The target is an ester cyclase from Enterobacterales.

Target sequence: MTRLRGFSPQFDSIQQFILTLTHVVWEQKDIGQLADFYAMPVVFTTPEKQLHELSQFMRLTLEAMHSFPQRAVLTEDILCSQNPGDEYYAAQRTVARIQHQGEGFFGPPTGKNVWVRTWADRICVDGAVRQEWLLQDRAAIVAQLGLDVREFAVNLATMRQQLGVEMVSAETRLC

Starting binder: SSSRSEVFFFLFLLHVLLFLIDEDDDGELTEEEKEELRKAAIEAARKAMRSRGLGTDFVFVRYRR

Here is the predicted structure of the unmutated complex.
Amino acid sequence: MTRLRGFSPQFDSIQQFILTLTHVVWEQKDIGQLADFYAMPVVFTTPEKQLHELSQFMRLTLEAMHSFPQRAVLTEDILCSQNPGDEYYAAQRTVARIQHQGEGFFGPPTGKNVWVRTWADRICVDGAVRQEWLLQDRAAIVAQLGLDVREFAVNLATMRQQLGVEMVSAETRLC
Amino acid sequence: SSSRSEVFFFLFLLHVLLFLIDEDDDGELTEEEKEELRKAAIEAARKAMRSRGLGTDFVFVRYRR
């Protein structure tokens, strides 16, 4: 017996769908399976911009996993509801311990373990995420890496101005 | 930019607010006061969703204690 409508029969609840997505993609690092959980088209919204293609999000994910390949992710809560039309709203907060082992947005690898919270709120229909709002506490990462949070923010703003181009790759790394 | 999108963004902000309520451990709020604020936040979400004809039956699951 399942209340979940429009999803693979293996899922009994929207919470299970979200937890499975989190485990498969973010802990097992099976990035190819993003297409199994996300619709095309899909909208990702961050504080800086919106992404309208799953491929843009896949690139962000690959860059994050290059910089922080060691990841342990715990879901702290899920707030969800079922809307008309078998639409599911699911708001998830995770906390992750990640280890800085690769060159990337935060500079050369430091080897340090950091804890970071991420909010991922999703609209899901027909077995897939259609919209997602993302917030990661990157200031916490910068501080735990031993970097000056204010100086890092200034350098980032300067780099964005100097590039003067579509900020897709630079802004996607800020997520 | 639709009114639905605005409601979901509002819910996103309320989700962050629930975290901030939980993390107020310095004694400014009693556990009863924290619960009252949580209930108020959820009710605000319900009202916002109801005004758009969306579901109002929230399930909140906490995995960390």
């Amino acid at each position: 017996m399942t209340r979940l409508r429009g999803f693979s029969p293996q899922f009994d609840s929207i919470q299970q769908f979200i937890l499975t997505l989190t485990h498969v993609v973010w802990e097992q690092k099976d990035i190819g399976q993003l297409a199994d959980f996300y619709a095309m088209p899909v909208v990702f919204t961050t504080p800086e911009k919106q992404l309208h293609e799953l491929s843009q999000f896949m690139r962000l994910t690959l860059e994050a996993m290059h910089s922080f390949p060691q990841r342990a992710v715990l879901t702290e809560d899920i707030l969800c509801s079922q809307n008309p039309g078998d639409e599911y709203y699911a708001a998830q907060r995770t906390v992750a311990r990640i280890q800085h082992q690769g060159e990337g947005f935060f500079g050369p690898p430091t080897g340090k373990n950091v804890w970071v919270r991420t909010w991922a709120d999703r609209i899901c229909v027909d077995g897939a995420v259609r919209q997602e709002w993302l917030l990661q506490d990157r200031a916490a990462i910068v501080a735990q890496l031993g970097l000056d949070v204010r100086e890092f923010a200034v350098n980032l703003a300067t780099m964005r101005q100097q590039l003067g181009v579509e900020m897709v790759s630079a802004e996607t790394r800020l997520c | 930019s639709s009114s639905r999108s605005e409601v979901f963004f509002f819910l996103f902000l309320l989700h962050v607010l629930l975290f901030l309520i939980d993390e107020d451990d310095d004694g400014e709020l009693t556990e009863e006061e924290k619960e009252e604020l949580r209930k108020a936040a959820i009710e605000a979400a319900r009202k916002a969703m109801r005004s758009r004809g969306l579901g109002t039956d929230f399930v909140f699951v906490r995995y960390r204690r």

All structures and binding effects described here are computed, and would take experiments to confirm.

## Mutant 1

V61I+Y63F left predicted binding about unchanged, so the starting design remained the current lead. Both binder strand positions kept their backbone hydrogen bonds to target Ile78 and Glu76, and Ile61 reached target Gln15. Phe63 covered the same patch as tyrosine, including target Leu19 and Thr75, suggesting that the hydroxyl mattered little.

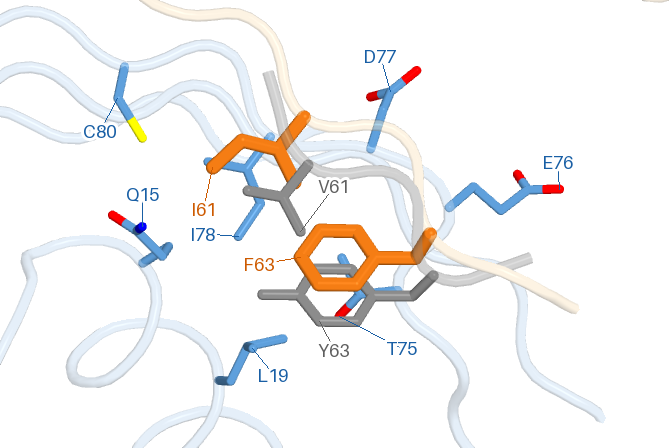
V61I+Y63F, with old side chains in gray, new ones in orange, and target residues including Gln15, Leu19 and Ile78 in blue. The close-ups each come from a single predicted structure, whose polar contacts are dashed; the discussion ignores those that don't recur across predictions.

## Mutant 2

F8H+F12R+R64N made little difference to predicted binding and was not kept. On the binder's first helix, His8 gained a hydrogen bond to target Asn83 but lost Trp133, while Arg12 traded broad aromatic packing for a salt bridge to target Asp121. Asn64 gave up a salt bridge to target Glu76. Gains and losses may have cancelled.

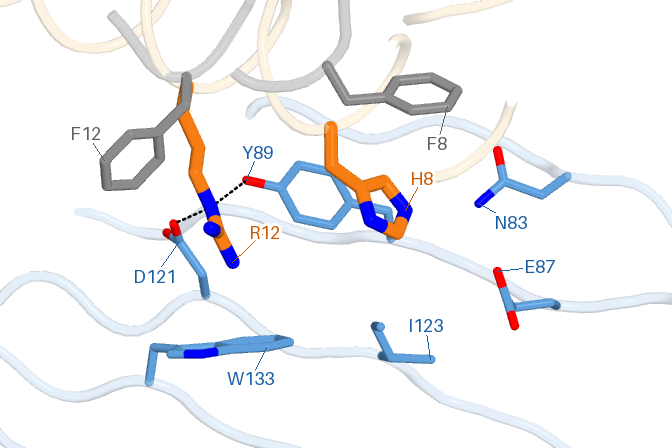
F8H+F12R near target Asn83, Asp121 and Trp133, with the old binder laid onto the new pose.

## Mutant 3

F8Y+V16P+V59T was expected to hurt binding. Tyr8 added hydrogen bonds to target Asn83 and Glu87, Pro16 still rested against target Trp119, and Thr59 retained the backbone bond to target Cys80. These contacts did not explain the decline, though proline, which lacks a backbone NH, may have strained the helix.

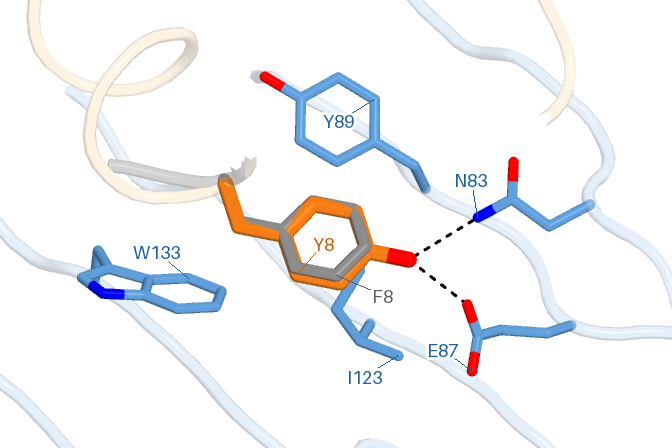
F8Y beside target Asn83, Glu87 and Tyr89.

## Mutant 4

F8Y+L13R improved predicted binding and became the current lead. The ring of Tyr8 preserved packing against target Tyr89, Ile123 and Trp133, while its hydroxyl allowed hydrogen bonds to Asn83 and Glu87. Helix position 13, previously without a steady partner, now met target Leu174. Either mutation could have contributed, and the result hinted that mutant 3 had suffered from V16P or V59T.

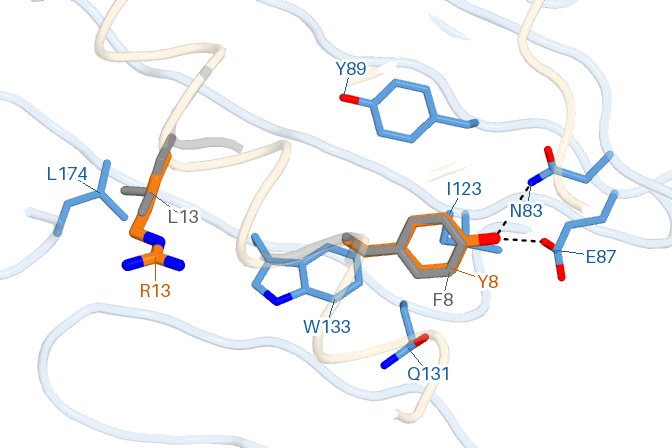
F8Y+L13R with target Asn83, Glu87, Tyr89 and Leu174.

## Mutant 5

Predicted binding was reduced by H15S+V59W+F60R. On the strand, Trp59 added a hydrogen bond to target Gln15, and Arg60 a salt bridge to target Asp77. On the helix, Ser15 still bonded to target Asp121 but lost histidine's packing against Ala91, Gln92 and Trp119. Removing the rings at 15 and 60 may have outweighed the polar gains.

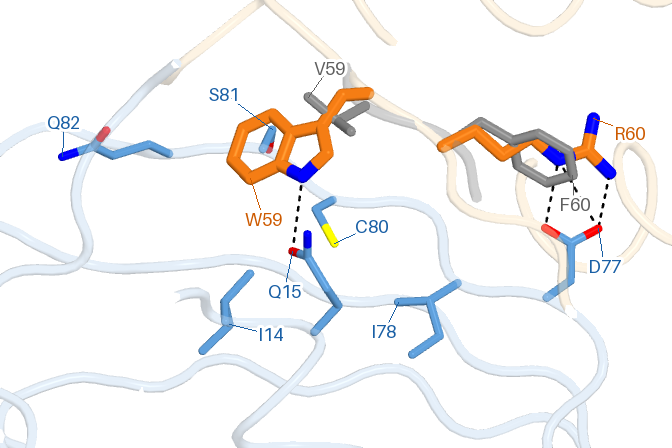
V59W+F60R near target Gln15, Asp77 and Cys80.

## Mutant 6

With E35S+Y63V, the design was less likely to bind, by the model. Position 35, on the second helix, had no steady target contact before or after. Val63 kept the backbone bond to target Glu76 but packed only against Thr75, whereas tyrosine had also reached Leu19 and Ile78. The missing ring was the likelier cause.

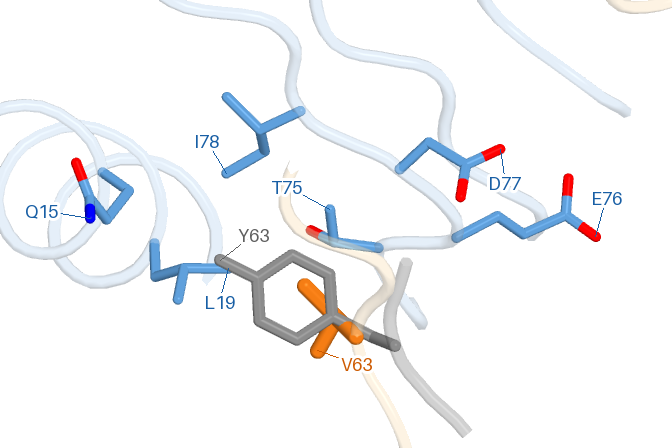
Y63V against target Leu19, Thr75, Glu76 and Ile78.

## Mutant 7

F19D+F60I+R65Y greatly reduced predicted binding, leaving no reliable model of the complex. Phe19 had lain against target Arg93, Arg117 and Trp119, and Phe60 against target Asp77 and Leu79; Arg65 had no steady partner. Aspartate might seem suited to arginines, but it cannot replace a broad aromatic face, so lost packing was a plausible cause.

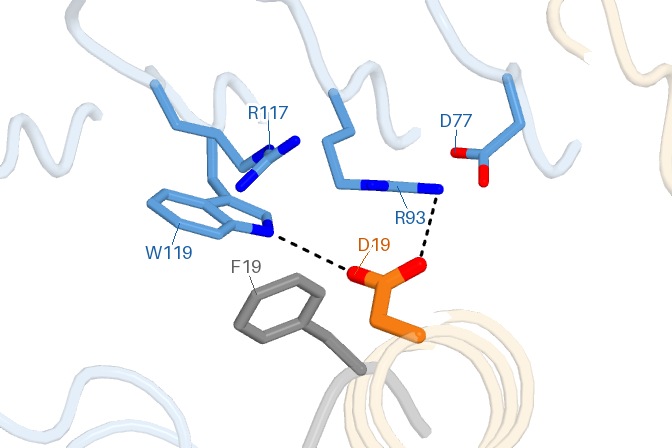
F19D with target Arg93, Arg117 and Trp119.

## Mutant 8

Y8L+L11K+V59H was expected to hurt badly, and the binder could not be placed with confidence. Leucine could not supply Tyr8's hydrogen bonds, and lysine put a charge where Leu11 had met target Tyr89. Both may have disrupted the helix face, although replacing Val59, paired with target Cys80, could also have contributed.

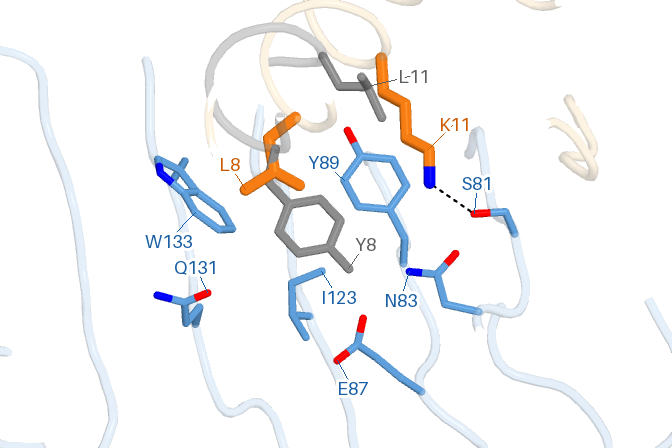
Y8L+L11K near target Asn83, Glu87 and Tyr89.

## Mutant 9

L11P+F19L+L54V made binding far less likely, by the model, and gave no dependable pose. In the current lead, Leu11 touched target Tyr89, Phe19 the target's arginine and tryptophan patch, and loop residue Leu54 target Asn83. A proline within the helix and the loss of the ring at 19 were both reasonable suspects.

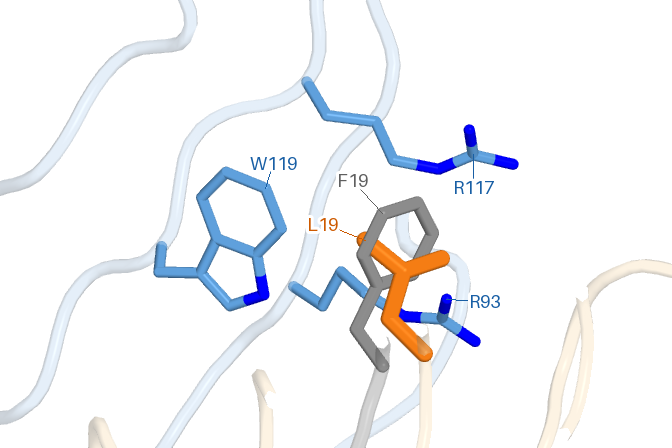
F19L beside target Arg93, Arg117 and Trp119.

## Mutant 10

For F12Y+F58I, predicted binding was sharply reduced. Phe12's extensive packing, including target Trp119, Trp133 and Leu135, gave way to glancing contacts, and Ile58 only brushed the target where Phe58 had covered Leu79, Ser81 and Tyr89. The binder shifted, losing hydrogen bonds to target Asn83 and Asp121. Since mutant 2 had tolerated arginine at 12, the cause may have been Ile58 or a poor fit specific to Tyr12.

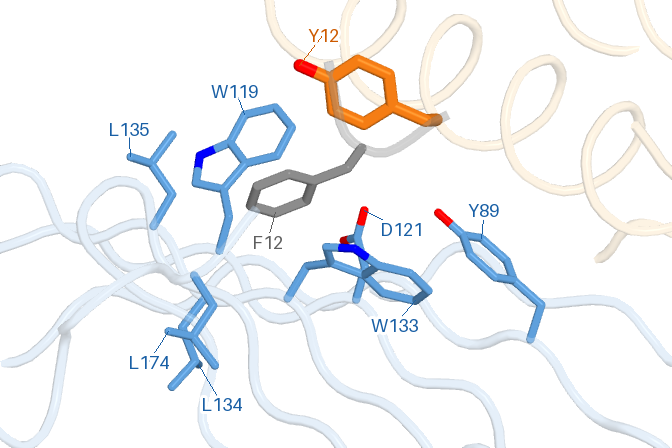
F12Y among target Trp119, Asp121, Trp133 and Leu135.

## Mutant 11

F9V+G55S+V61L reduced predicted binding. Val9 lost phenylalanine's contact with target Leu174, and binder Arg62 lost its salt bridge to target Asp77. Ser55 bonded to the backbone of target Gln82, replacing glycine's bond to Asn83, and Leu61 reached target Gln15. These mixed changes pointed to no single cause.

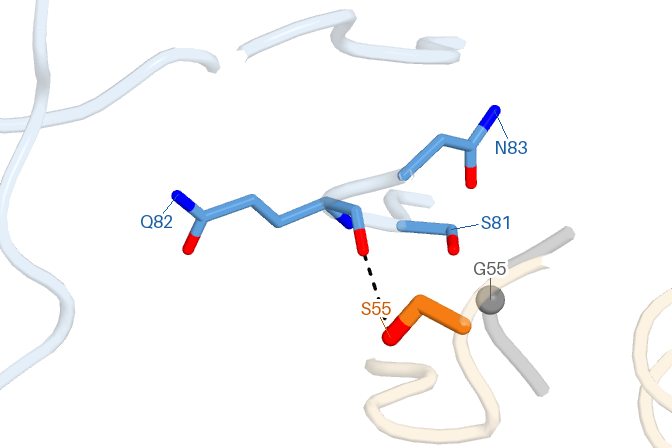
G55S next to target Ser81, Gln82 and Asn83.

## Mutant 12

V16M+F60K+V61L was expected to hurt severely. Yet Met16 kept target Trp119 and Leu135 while losing Leu174, Lys60 still lay against target Asp77 and Leu79, and Leu61 stayed paired with target Ile78. The contacts did not explain so large a drop, although flexible lysine may have been a poor substitute for a rigid ring.

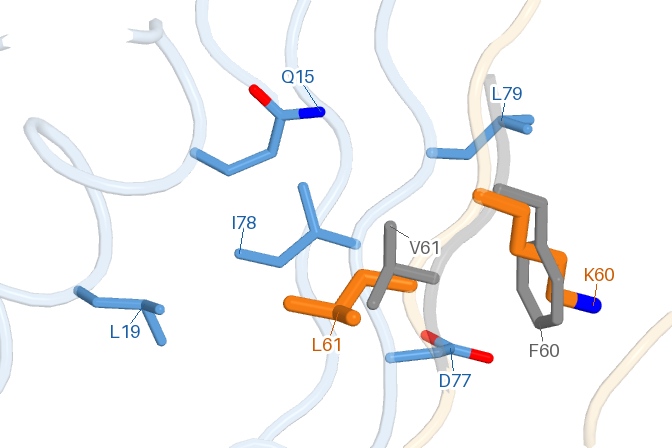
F60K+V61L along target Asp77, Ile78 and Leu79.

## Mutant 13

F9R+G55N+F60Y was expected to help and became the current lead. Tyr60 kept the packing against target Asp77 and Leu79 and added a hydrogen bond to Asp77. Unlike earlier replacements here, it offered a polar partner while retaining the ring, which may explain the gain. However, Asn55 also added a bond to target Gln82, so credit was uncertain. Arg9 left target Leu174 and merely grazed Cys175.

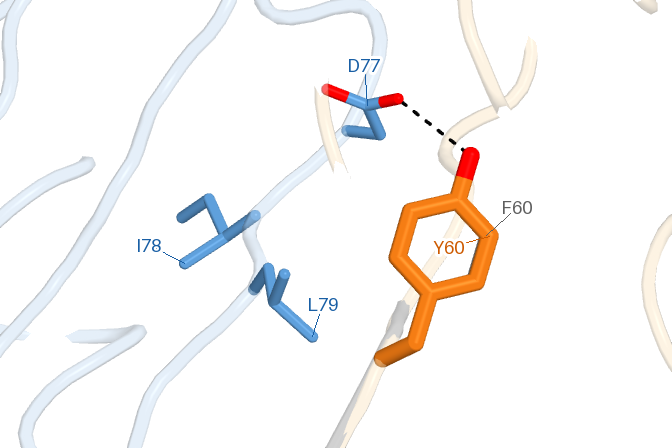
F60Y with target Asp77, Ile78 and Leu79.

## Mutant 14

L17R+A40E+V59W improved predicted binding, and this mutant took over as the current lead. Helix positions 17 and 40 had no steady target contact before or after. Trp59 kept valine's backbone bond to target Cys80, exchanged Met1 for packing against Ile14, Cys80, Ser81 and Gln82, and hydrogen-bonded to Gln15. That wider coverage probably helped, even as binder Asn55 lost its hydrogen bonds. In mutant 5, the accompanying mutations may have masked such a benefit.

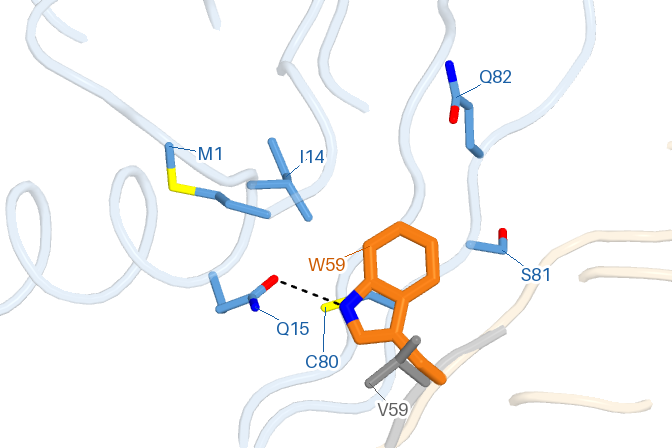
V59W among target Ile14, Gln15, Cys80 and Gln82.

## Mutant 15

H15K+T56H+V61H left predicted binding greatly reduced, with no trustworthy pose. His15 had bonded to target Asp77 while fitting against Leu79, Ala91, Gln92 and Arg93, a role lysine may not have matched. Thr56 had only skimmed the target, but Val61 had paired with target Ile78, and histidine may have suited that strand less well.

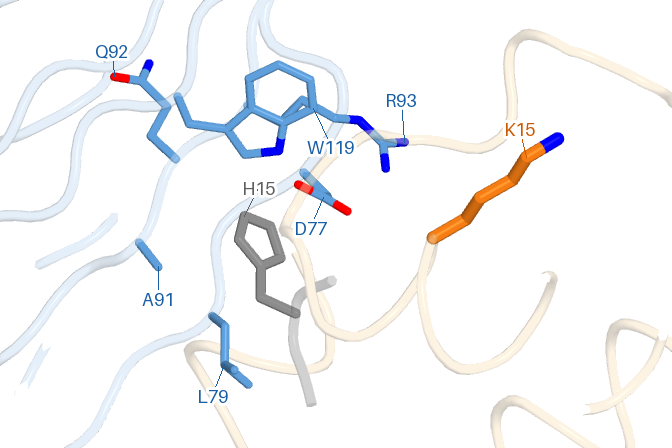
H15K near target Asp77, Ala91 and Arg93, with the mutant laid onto the earlier design's pose.

## Mutant 16

H15I+D57Y+V61N was far less likely to bind, by the model, and its placement was uncertain. Isoleucine could not reproduce His15's hydrogen bond to target Asp77. Asp57 and Val61 had made backbone bonds to target Gln82 and Ile78, and asparagine, a poorer strand former than valine, may have loosened this pairing.

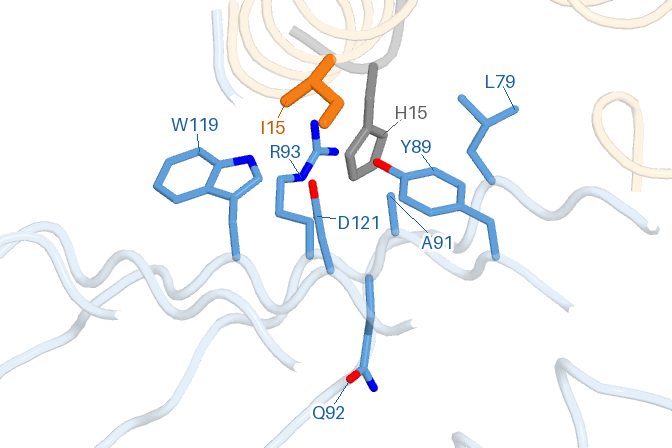
H15I near target Leu79, Ala91 and Arg93, with the mutant laid onto the earlier design's pose.

## What the predictions favored

Mutant 14 was the best design, carrying F8Y+F9R+L13R+L17R+A40E+G55N+V59W+F60Y. Its predicted binding was greatly improved over the start, and its interface was modelled with confidence.

Final binder: SSSRSEVYRFLFRLHVRLFLIDEDDDGELTEEEKEELRKEAIEAARKAMRSRGLNTDFWYVRYRR

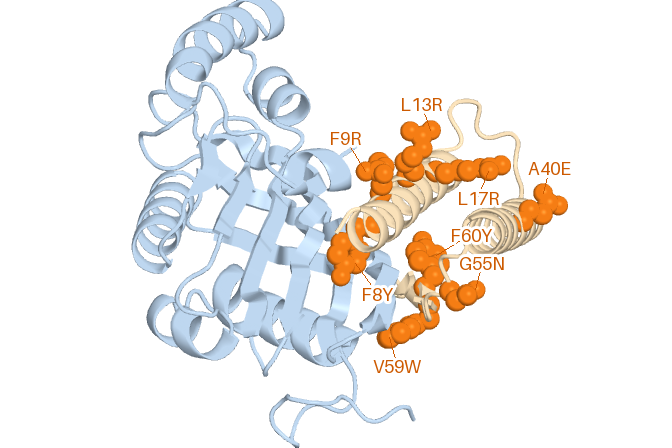
The final complex, with the target in pale blue, the binder in pale orange, and side chains that differ from the start as orange spheres.

The predictions favored a binder strand whose backbone, at positions 57, 59, 61 and 63, paired with target Gln82, Cys80, Ile78 and Glu76. Its preferred side chains were largely aromatic: Phe58 over target Leu79, Trp59 by target Ile14 and Gln15, Tyr60 bonding to target Asp77, and tyrosine or phenylalanine at 63. Valine or isoleucine suited position 61.

On the helix, they favored Tyr8 bonding to target Asn83 and Glu87, hydrophobic Leu11 against target Tyr89, His15 combining packing with a hydrogen bond, and Phe19 against target Arg93, Arg117 and Trp119. Binder Arg4, Asp22 and Glu23 flanked these with salt bridges.

Mutants fared worse when they put proline in the helix, replaced Leu11 or His15, or removed the rings at 19, 58, 60 or 63, though mutations always came in groups and individual effects remained inferences. Overall, the predictions favored keeping aromatic packing and adding hydrogen bonds to it over trading it for a complementary charge.